User: An arginine in a loop near the end of this target lies among several antibody side chains. How do substitutions there and across the site affect binding?

The target is a Nif11 domain-containing protein from Synechococcales: MSSNAAALYAQISSNPEQTQALFRQALQDPSGAMESICGLGKQLGLPVTPEDVRTHLASLDDDDSNRWLVKARGGL

The starting antibody Fv is: VH: QVQLQQSGPRLVRPSQTLSLTCAISGDSISTTSVDWSWIRQSPSRGLEWLGRTVYSPKWSNDYAVSVKSRITVNPDTSRNQFTLQLNSVTPEDTALYYCARNLEEDMDDVSPALAYWGQGTLVTVSS VL: QSALTQPASVSGSPGQSITISCTGTSSGGVRMGLVNWYQQHPDKAPKVLLYEVSGRPSGVSSRFSGSKSGNTASLTISGLQAEDQADYHCSSETSTGLTVFGGGTKLTVL

Structure prediction before any mutation:
């Protein structure tokens, strides 16, 4: 579970356009962004739950994870 | 351009509720993903963040652990303002109170840094 | 109580460079990549100088710069001027998104 979240995070972070699109979504609709993240995990063979995503993000302090914390106040 | 104007009483009795208002001009309180915060400052504790309200696209609140049981921050969209309500005050709540809004630098760059501050309201809690 | 530690005071002479530190405690859970710096003159509200370690808002002098290493963020003021005499505060976010401030640093320009 946590290894899938780490792999998915690395995949998303390696694609700047995808990361930016998800940040824009999270500003407008954090729960929708979570659904998109989990949906992408399923498509990539890296199934994750929302709790897996939150737990992984809470363990990080890199630029992208810090922007997730700020942009998705109360929702991610 | 963005301006925050505070109002409210400067003297509050112990055990009563402290209520302050922050009126916003040059921006909408309903701007998505903007932090509308209350901060206080005292000689003994320095700057102390109390809490915030954020629209995204539901209203959500975050409160400092030290005041969480006594604090409410409420948006008022019809008057373009937000309020601080702090219940059951003691003399230790005596402080200079500020409202603040976070920084927005670029289209995709939102920061928790507090760039806009109200003028401050010194609130004394005393018998 | 503060998860961020600053020196109580620093001093420097006009023209020198000085550095103010902001250190997270290991138990504090503070995201050092989100450190912000504020300048506060007497009887004034704080003014943001730097955001997210090293970002500089429009209108802030390039004499103010920021960095971090490990669990310590630093504000450097180059070409120190008399008007830089003020209190300086760092802030950041906990892992759960609560804002915290450091204790503040009084800068004296001699």
């Amino acid at each position: 579970m946590s290894s899938n979240a780490a792999a998915l995070y690395a995949q998303i972070s390696s694609n700047p356009e995808q990361t930016q699109a998800l940040f824009r979504q999270a500003l407008q609709d954090p729960s929708g962004a979570m659904e998109s993240i989990c949906g992408l995990g399923k498509q990539l063979g890296l199934p994750v739950t929302p709790e897996d995503v939150r737990t992984h993000l809470a363990s990080l302090d890199d630029d992208d994870s810090n922007r997730w914390l700020v942009k998705a106040r109360g929702g991610l | 351009q963005v301006q925050l104007q505070q109002s409210g009483p400067r003297l509050v009795r112990p055990s009563q509720t402290l209520s302050l208002t922050c009126a916003i001009s040059g921006d909408s309180i309903s701007t998505t993903s903007v932090d509308w915060s209350w901060i206080r400052q005292s000689p003994s504790r320095g700057l102390e963040w109390l809490g915030r309200t954020v629209y995204s696209p539901k209203w959500s609140n975050d409160y400092a652990v030290s005041v969480k049981s006594r604090i409410t921050v409420n948006p008022d969209t019809s008057r373009n303002q937000f309020t601080l309500q702090l219940n059951s005050v003691t003399p230790e709540d005596t402080a200079l109170y500020y409202c603040a809004r976070n920084l927005e630098e670029d289209m995709d760059d939102v920061s928790p840094a507090l760039a806009y501050w109200g003028q401050g309201t010194l609130v004394t809690v005393s018998s | 109580q503060s998860a961020l530690t600053q020196p109580a005071s620093v001093s420097g002479s006009p023209g020198q460079s000085i550095t103010i530190s902001c250190t997270g405690t290991s138990s504090g859970g503070v995201r050092m990549g989100l450190v912000n710096w504020y300048q506060q003159h007497p009887d004034k509200a704080p003014k943001v100088l730097l955001y997210e370690v090293s970002g500089r808002p429009s209108g802030v002098s390039s004499r103010f710069s920021g960095s971090k290493s490990g669990n310590t963020a630093s504000l450097t003021i180059s070409g120190l001027q008399a008007e830089d005499q003020a209190d300086y505060h760092c802030s950041s976010e906990t892992s759960t998104g609560l804002t915290v401030f450091g204790g503040g640093t009084k800068l004296t320009v001699l």

Expert: Every structure and binding outcome here is a computed prediction, not a measurement. That arginine is Arg73. Numbering runs sequentially along each chain, without an antibody scheme. Binder residues always carry VH or VL; all others belong to the target. Each step is compared with the parent sequence, the best design up to that point.

User: What do VH Ser33→Ala and VH Pro112→Ala do?

Expert: The serine hydrogen-bonds to the Leu27 backbone, and the proline rests against Val70. Replacing both is predicted to be harmless but no improvement, so the parent sequence stays. VH Ala33 has no lasting contact and VH Ala112 only grazes Arg73, suggesting that neither original contact is essential.

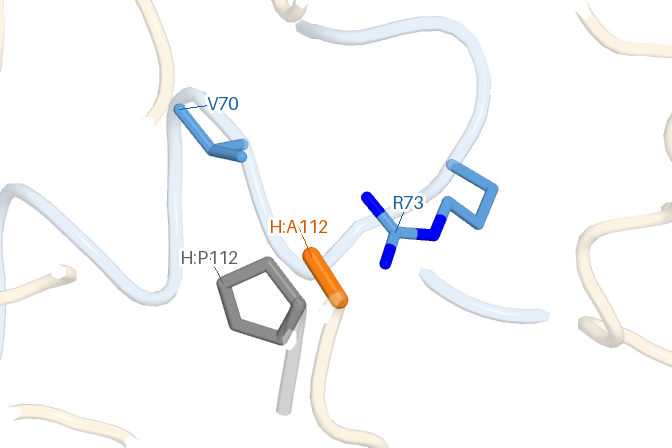
VH Pro112→Ala beside Val70 and Arg73, with the old side chain gray, the new one orange and target residues blue. Only one of the repeated predictions is pictured each time, with dashes for its possible hydrogen bonds; the text goes by what most predictions agree on, which may be fewer bonds.

User: And VH Asp108→Tyr with VL Arg31→Met and VL Glu93→Asp?

Expert: The aspartate forms a salt bridge with Arg24, the glutamate forms one with Arg73, and the arginine hydrogen-bonds to Ser65, Asn66 and the Leu57 and Leu60 backbones. The combination is predicted to weaken binding and is dropped. No reliable pose emerges, so lost polar contacts are only a possible cause.

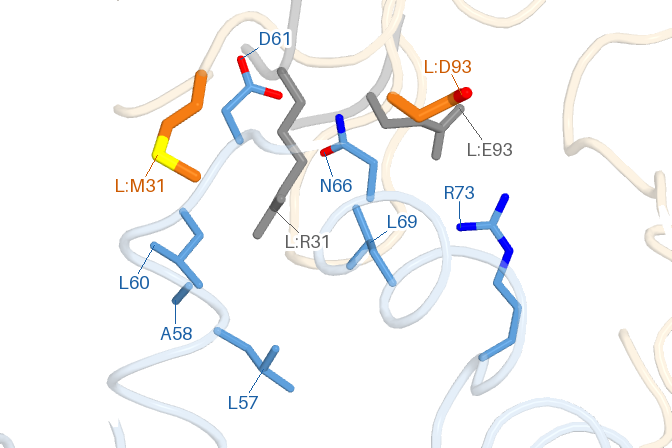
VL Arg31→Met and VL Glu93→Asp, overlaid on the parent's pose, near Leu60, Asp61, Asn66 and Arg73.

User: What about VH Arg52→Glu with VL Glu93→Tyr?

Expert: Both original residues meet Arg73: the arginine lies against it despite their like charges, and the glutamate pairs with it. The calculation disfavors this variant. Its placement is too uncertain for contacts to explain why.

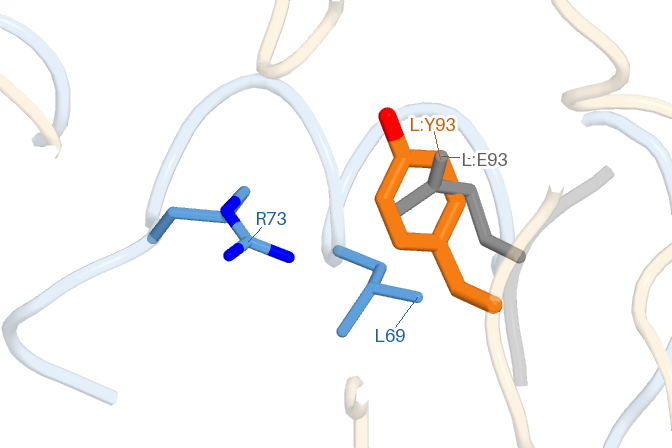
VL Glu93→Tyr near Leu69 and Arg73.

User: VH Ser33→Val alone?

Expert: This removes the hydroxyl that bonds to the Leu27 backbone. Predicted binding is about unchanged, and the substitution is not kept. Valine packs against Leu27 instead, perhaps an even trade, while VH Asp108 loses its packing against Arg24.

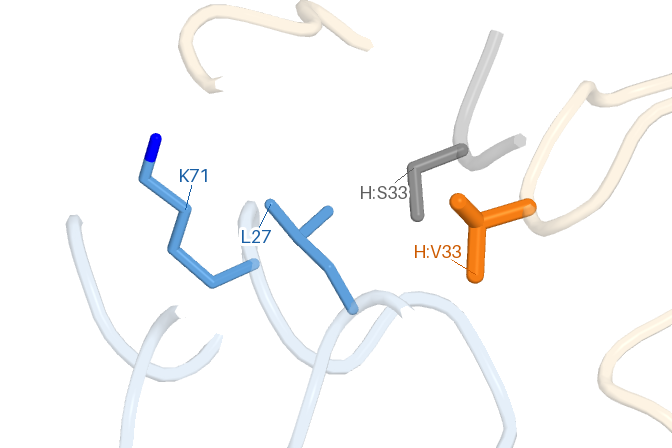
VH Ser33→Val near Leu27 and Lys71.

User: How about VH Arg52→Tyr and VL Leu34→Phe?

Expert: The arginine touches Arg73, and the leucine sits against Asn66 and Val70 on a target helix. The result is a large predicted loss. The rings may crowd the interface, but without a dependable pose neither can be blamed.

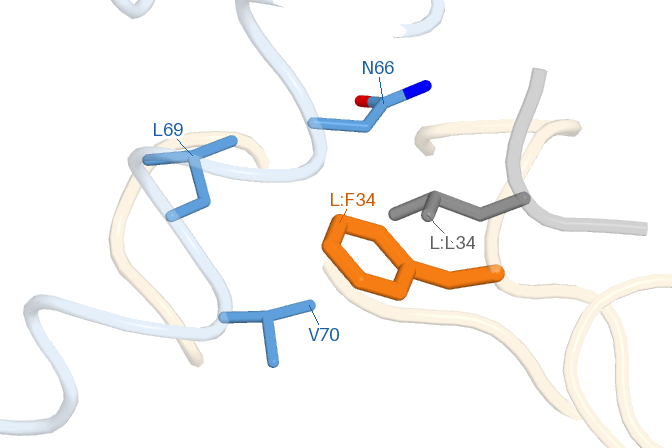
VL Leu34→Phe beside Asn66, Leu69 and Val70.

User: What does VH Val54→Tyr do?

Expert: This CDR-H2 valine packs against Arg73. Tyrosine is predicted to strengthen binding greatly and enters the parent sequence. It also lies against Arg73, where an aromatic ring probably offers the flat, positive guanidinium group a better surface.

Elsewhere, VH Pro57 gains packing with Asp29 and VH Met107 with Gln28, while VH Ser33 trades its Leu27 hydrogen bond for packing. The charge of VH Arg52 is no longer close to Arg73, which may help, though VH Asp108 loses a backbone bond to Lys71.

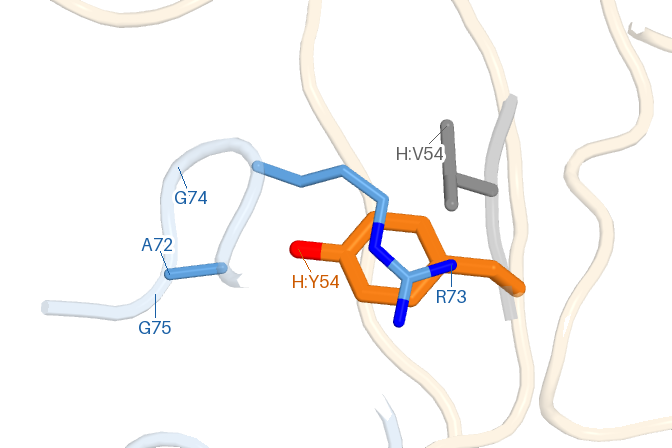
VH Val54→Tyr beside Ala72, Arg73, Gly74 and Gly75.

User: And VH Val110→Pro?

Expert: This CDR-H3 valine touches Leu27 and Lys71, and its backbone hydrogen-bonds to Arg67. Proline is strongly disfavored by the calculation. It keeps the packing but loses the hydrogen bond, and the packing just gained at Leu27, Gln28 and Asp29 disappears. Its rigid backbone, lacking an amide hydrogen, probably distorts the loop.

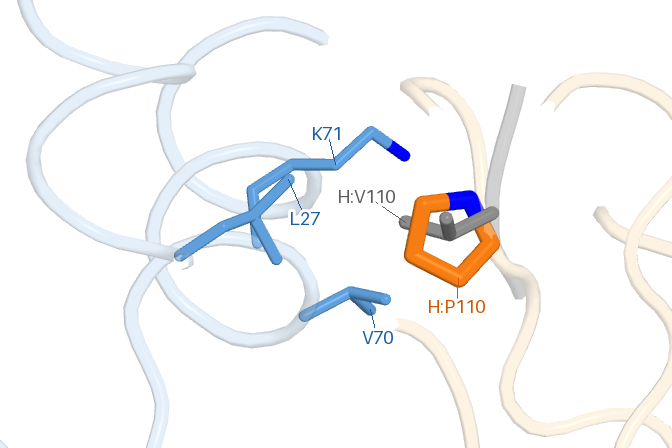
VH Val110→Pro near Leu27, Val70 and Lys71.

User: What about VL Gly55→Lys with VL Glu93→Leu?

Expert: The glycine makes no regular contact, and in the current parent sequence the glutamate only brushes Leu69. The pair gives a predicted gain, and both are carried forward. The new leucine packs against Leu69, and VH Arg52 gains a hydrogen bond to the Arg73 backbone. The lysine sits near the like-charged Arg67, so hydrophobic packing seems the likelier benefit, although neither substitution is tested alone.

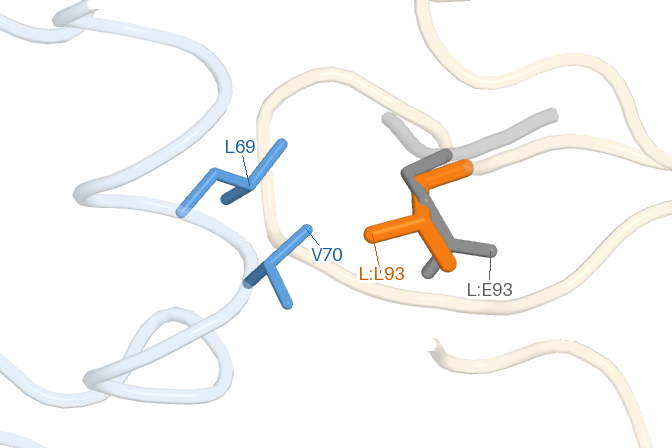
VL Glu93→Leu beside Leu69 and Val70.

User: VH Ser33→Asp, VH Tyr54→Glu and VH Val110→Met together?

Expert: The serine lightly touches Leu27 and Arg73, the tyrosine lies against Arg73, and the valine meets Leu27. This set is predicted to be very harmful. There is no trustworthy pose to explain it, but adding acids near Arg73 does not appear sufficient to offset whatever is lost.

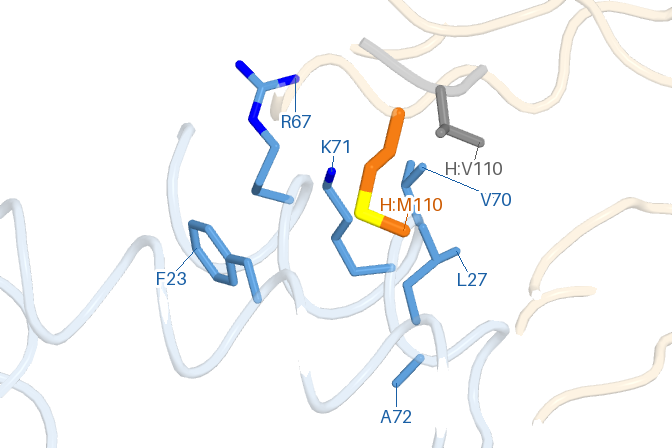
VH Val110→Met, overlaid on the parent's pose, near Phe23, Leu27, Val70 and Lys71.

User: How do VH Arg52→His and VL Arg31→Lys fare?

Expert: VH Arg52 packs against Arg73 and bonds to its backbone. VL Arg31 bonds to Asn66 and the Leu60 backbone and touches Leu69. The pair is predicted to weaken binding. Histidine hardly reaches Arg73, lysine keeps Leu60 and Leu69 but loses Asn66, and a backbone bond from VH Val34 to Arg73 goes. Arginine's reach and multiple hydrogen-bond donors may matter at either position.

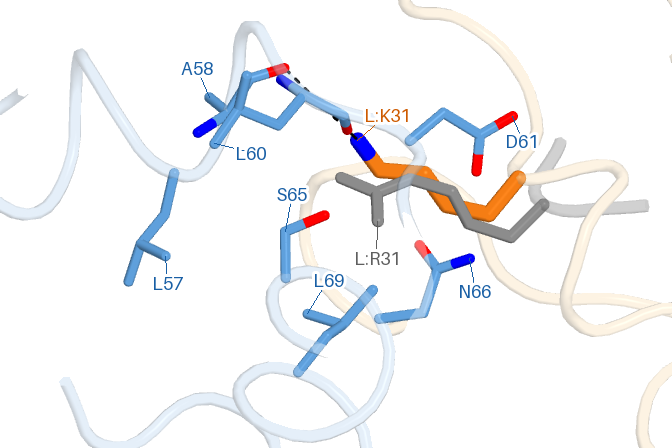
VL Arg31→Lys near Leu60, Asp61, Asn66 and Leu69.

User: And VH Ser33→Trp with VH Ser56→Tyr?

Expert: VH Ser33 skims Leu27 and Arg73, while VH Ser56 hydrogen-bonds to the backbone of Leu27, Gln28 and Asp29. A large predicted loss follows. Tryptophan packs against Leu27 and tyrosine against Gln28 and Asp29, but those hydrogen bonds vanish and VH Val110 loses Leu27. Bulk probably cannot replace a small hydroxyl fitted against the backbone.

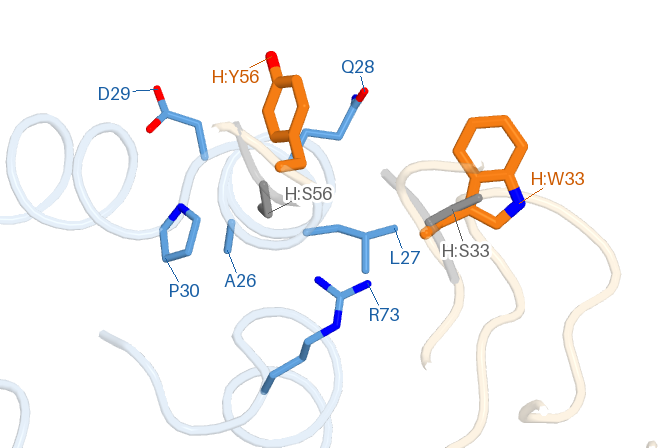
VH Ser56→Tyr and VH Ser33→Trp near Leu27, Gln28, Asp29 and Arg73.

User: What does VH Asp108→Trp do?

Expert: The aspartate hydrogen-bonds to Gln20 and forms a salt bridge with Arg24. This single substitution is predicted to weaken binding sharply. Tryptophan lies against Arg24 and Leu27 and makes a backbone bond to Lys71, while VH Met107 loses Gln28. The added surface apparently cannot repay the lost charge pairing.

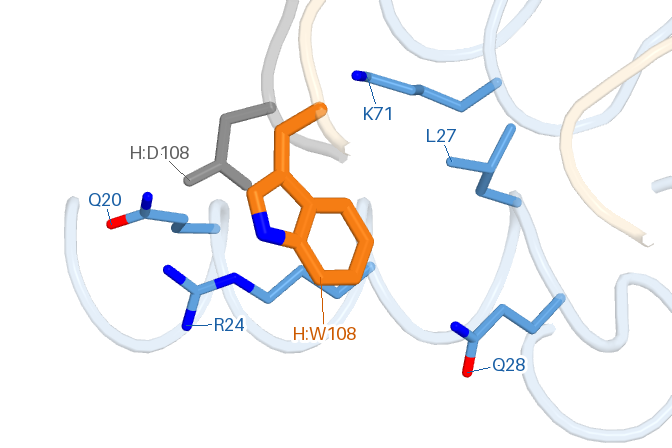
VH Asp108→Trp near Gln20, Arg24, Leu27 and Lys71.

User: VH Arg52→Asp with VH Tyr54→Phe?

Expert: Both original residues pack against Arg73, and the arginine also bonds to its backbone. The calculation strongly disfavors the pair. Phenylalanine keeps the ring contact, but aspartate finds no stable partner despite its complementary charge, and VH Val34 loses its bond to Arg73. Aspartate may be too short, though the missing tyrosine hydroxyl could also contribute.

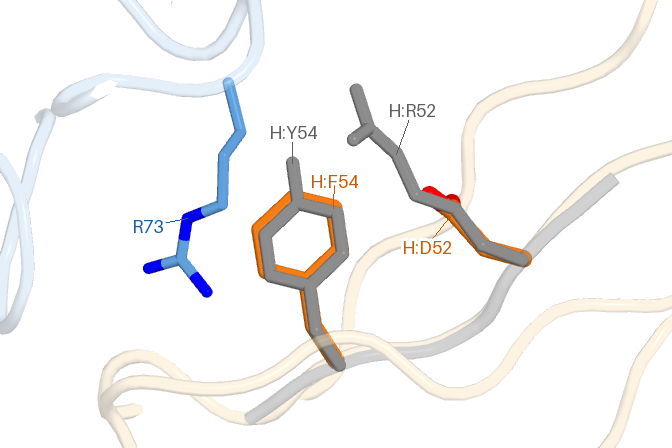
VH Tyr54→Phe and VH Arg52→Asp around Arg73.

User: What about VH Tyr54→Asp, VH Ser56→Leu and VH Asp108→Leu?

Expert: The tyrosine covers Arg73, the serine bonds to the backbone from Leu27 to Asp29, and the aspartate engages Gln20 and Arg24. The predicted loss is again large. VH Asp54 scarcely meets Arg73, and the leucines rest against Pro30 and Arg24 without the original polar bonds. Arg73 also loses its bonds to VH Val34, VH Asp35 and VH Arg52, so the damage probably has several sources.

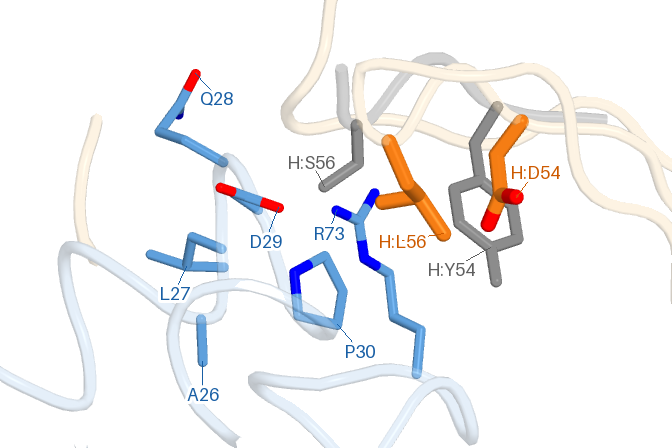
VH Ser56→Leu and VH Tyr54→Asp near Leu27, Gln28, Asp29, Pro30 and Arg73.

User: And VH Pro57→Ala, VL Val30→Ala and VL Leu34→Gln?

Expert: The proline touches Asp29, the valine has no consistent contact, and the leucine meets Asn66 and Val70. Together the substitutions are predicted to be helpful, and all join the parent sequence. VH Ala57 keeps Asp29 and adds a backbone-to-backbone hydrogen bond with Gln28, plausibly through the amide hydrogen that proline lacks. VL Gln34 retains Val70, and VL Ala30 stays out of contact.

VL Arg31 gains a salt bridge with Asp61, and VH Asp108 replaces VH Met107 in bonding to Lys71, while VH Arg52 loses its hydrogen bond to Arg73. No single substitution can take the credit.

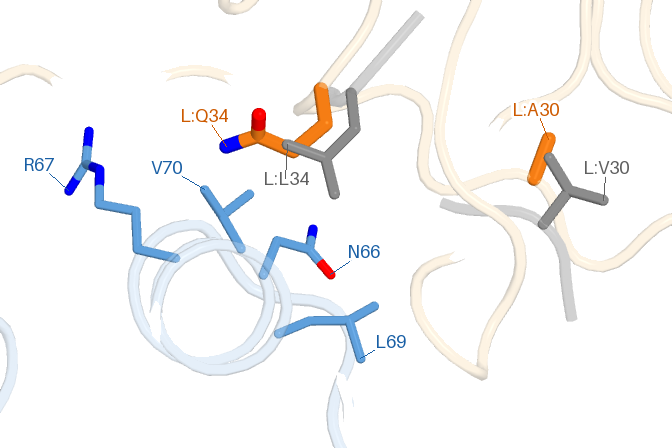
VL Leu34→Gln and VL Val30→Ala with Asn66, Arg67, Leu69 and Val70.

User: What does VH Met107→Glu do?

Expert: The methionine lies against Arg24. The substitution is predicted to be neutral and is not kept. Glutamate preserves the packing and adds a salt bridge, which may be worth little because VH Asp108 already pairs with Arg24.

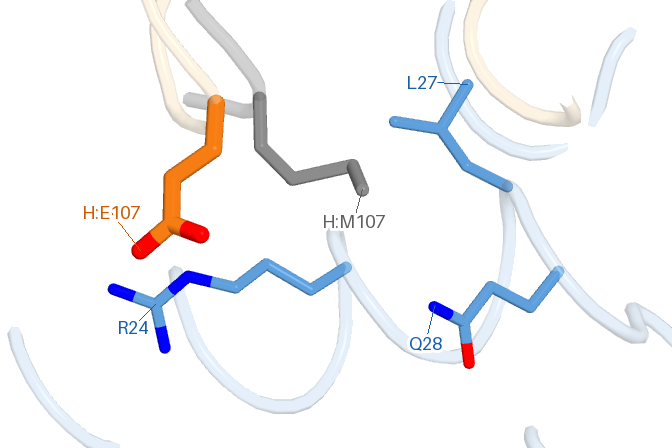
VH Met107→Glu near Arg24, Leu27 and Gln28.

User: And VH Met107→Glu combined with VH Asp35→Ser and VH Pro112→Ile?

Expert: The methionine touches Arg24, the aspartate forms a salt bridge with Arg73, and the proline meets Val70. This set is disfavored by the calculation. Serine offers Arg73 only a hydrogen bond, isoleucine keeps Val70, and glutamate now makes a backbone bond to Lys71. New bonds to Gly74 appear, but VH Val110 loses Leu27 and VL Arg31 loses Leu69. The missing salt bridge is a plausible cause, though it is not isolated.

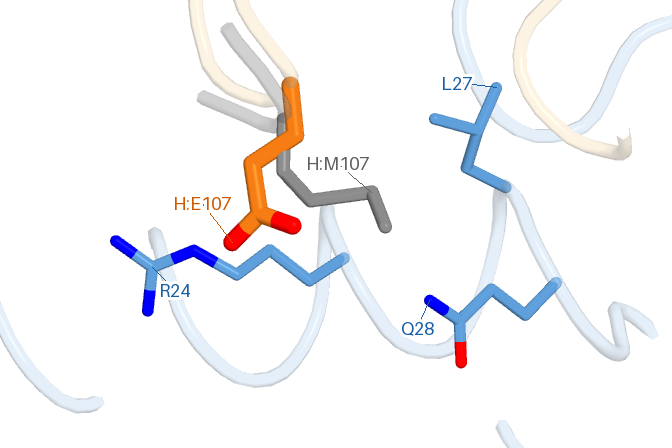
VH Met107→Glu in the combined variant, with Arg24, Leu27 and Gln28.

User: Which design ranks highest overall?

Expert: The one carrying VH Val54→Tyr, VH Pro57→Ala, VL Val30→Ala, VL Leu34→Gln, VL Gly55→Lys and VL Glu93→Leu. It is predicted to bind far better than the start, with a confidently modelled interface.

Its sequence is: VH: QVQLQQSGPRLVRPSQTLSLTCAISGDSISTTSVDWSWIRQSPSRGLEWLGRTYYSAKWSNDYAVSVKSRITVNPDTSRNQFTLQLNSVTPEDTALYYCARNLEEDMDDVSPALAYWGQGTLVTVSS VL: QSALTQPASVSGSPGQSITISCTGTSSGGARMGQVNWYQQHPDKAPKVLLYEVSKRPSGVSSRFSGSKSGNTASLTISGLQAEDQADYHCSSLTSTGLTVFGGGTKLTVL

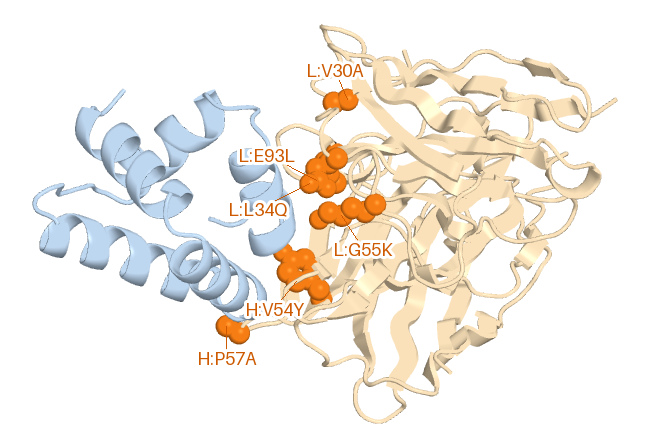
The whole final complex, with the target pale blue, the binder pale orange and side chains that differ from the start as orange spheres.

User: So what does this target want from a binder?

Expert: The predictions favor surrounding Arg73 with tyrosine at VH 54, the clearest single gain, alongside aspartate at VH 35 and arginine at VH 52. They also favor an acid at VH 108 for Arg24, and valine over proline at VH 110 beside Leu27.

On evidence from combined substitutions, they favor a small hydroxyl at VH 56 and a free backbone amide at VH 57 for the stretch from Leu27 to Asp29. They likewise favor arginine at VL 31 for Leu60, Asp61 and Asn66, and a hydrophobic side chain at VL 93 for Leu69. VH 33 tolerates alanine or valine, and VH 107 tolerates glutamate.

They disfavor trading fitted polar contacts for bulk at VH 56 or VH 108, and placing acids at VH 52 or VH 54 merely because Arg73 is positive.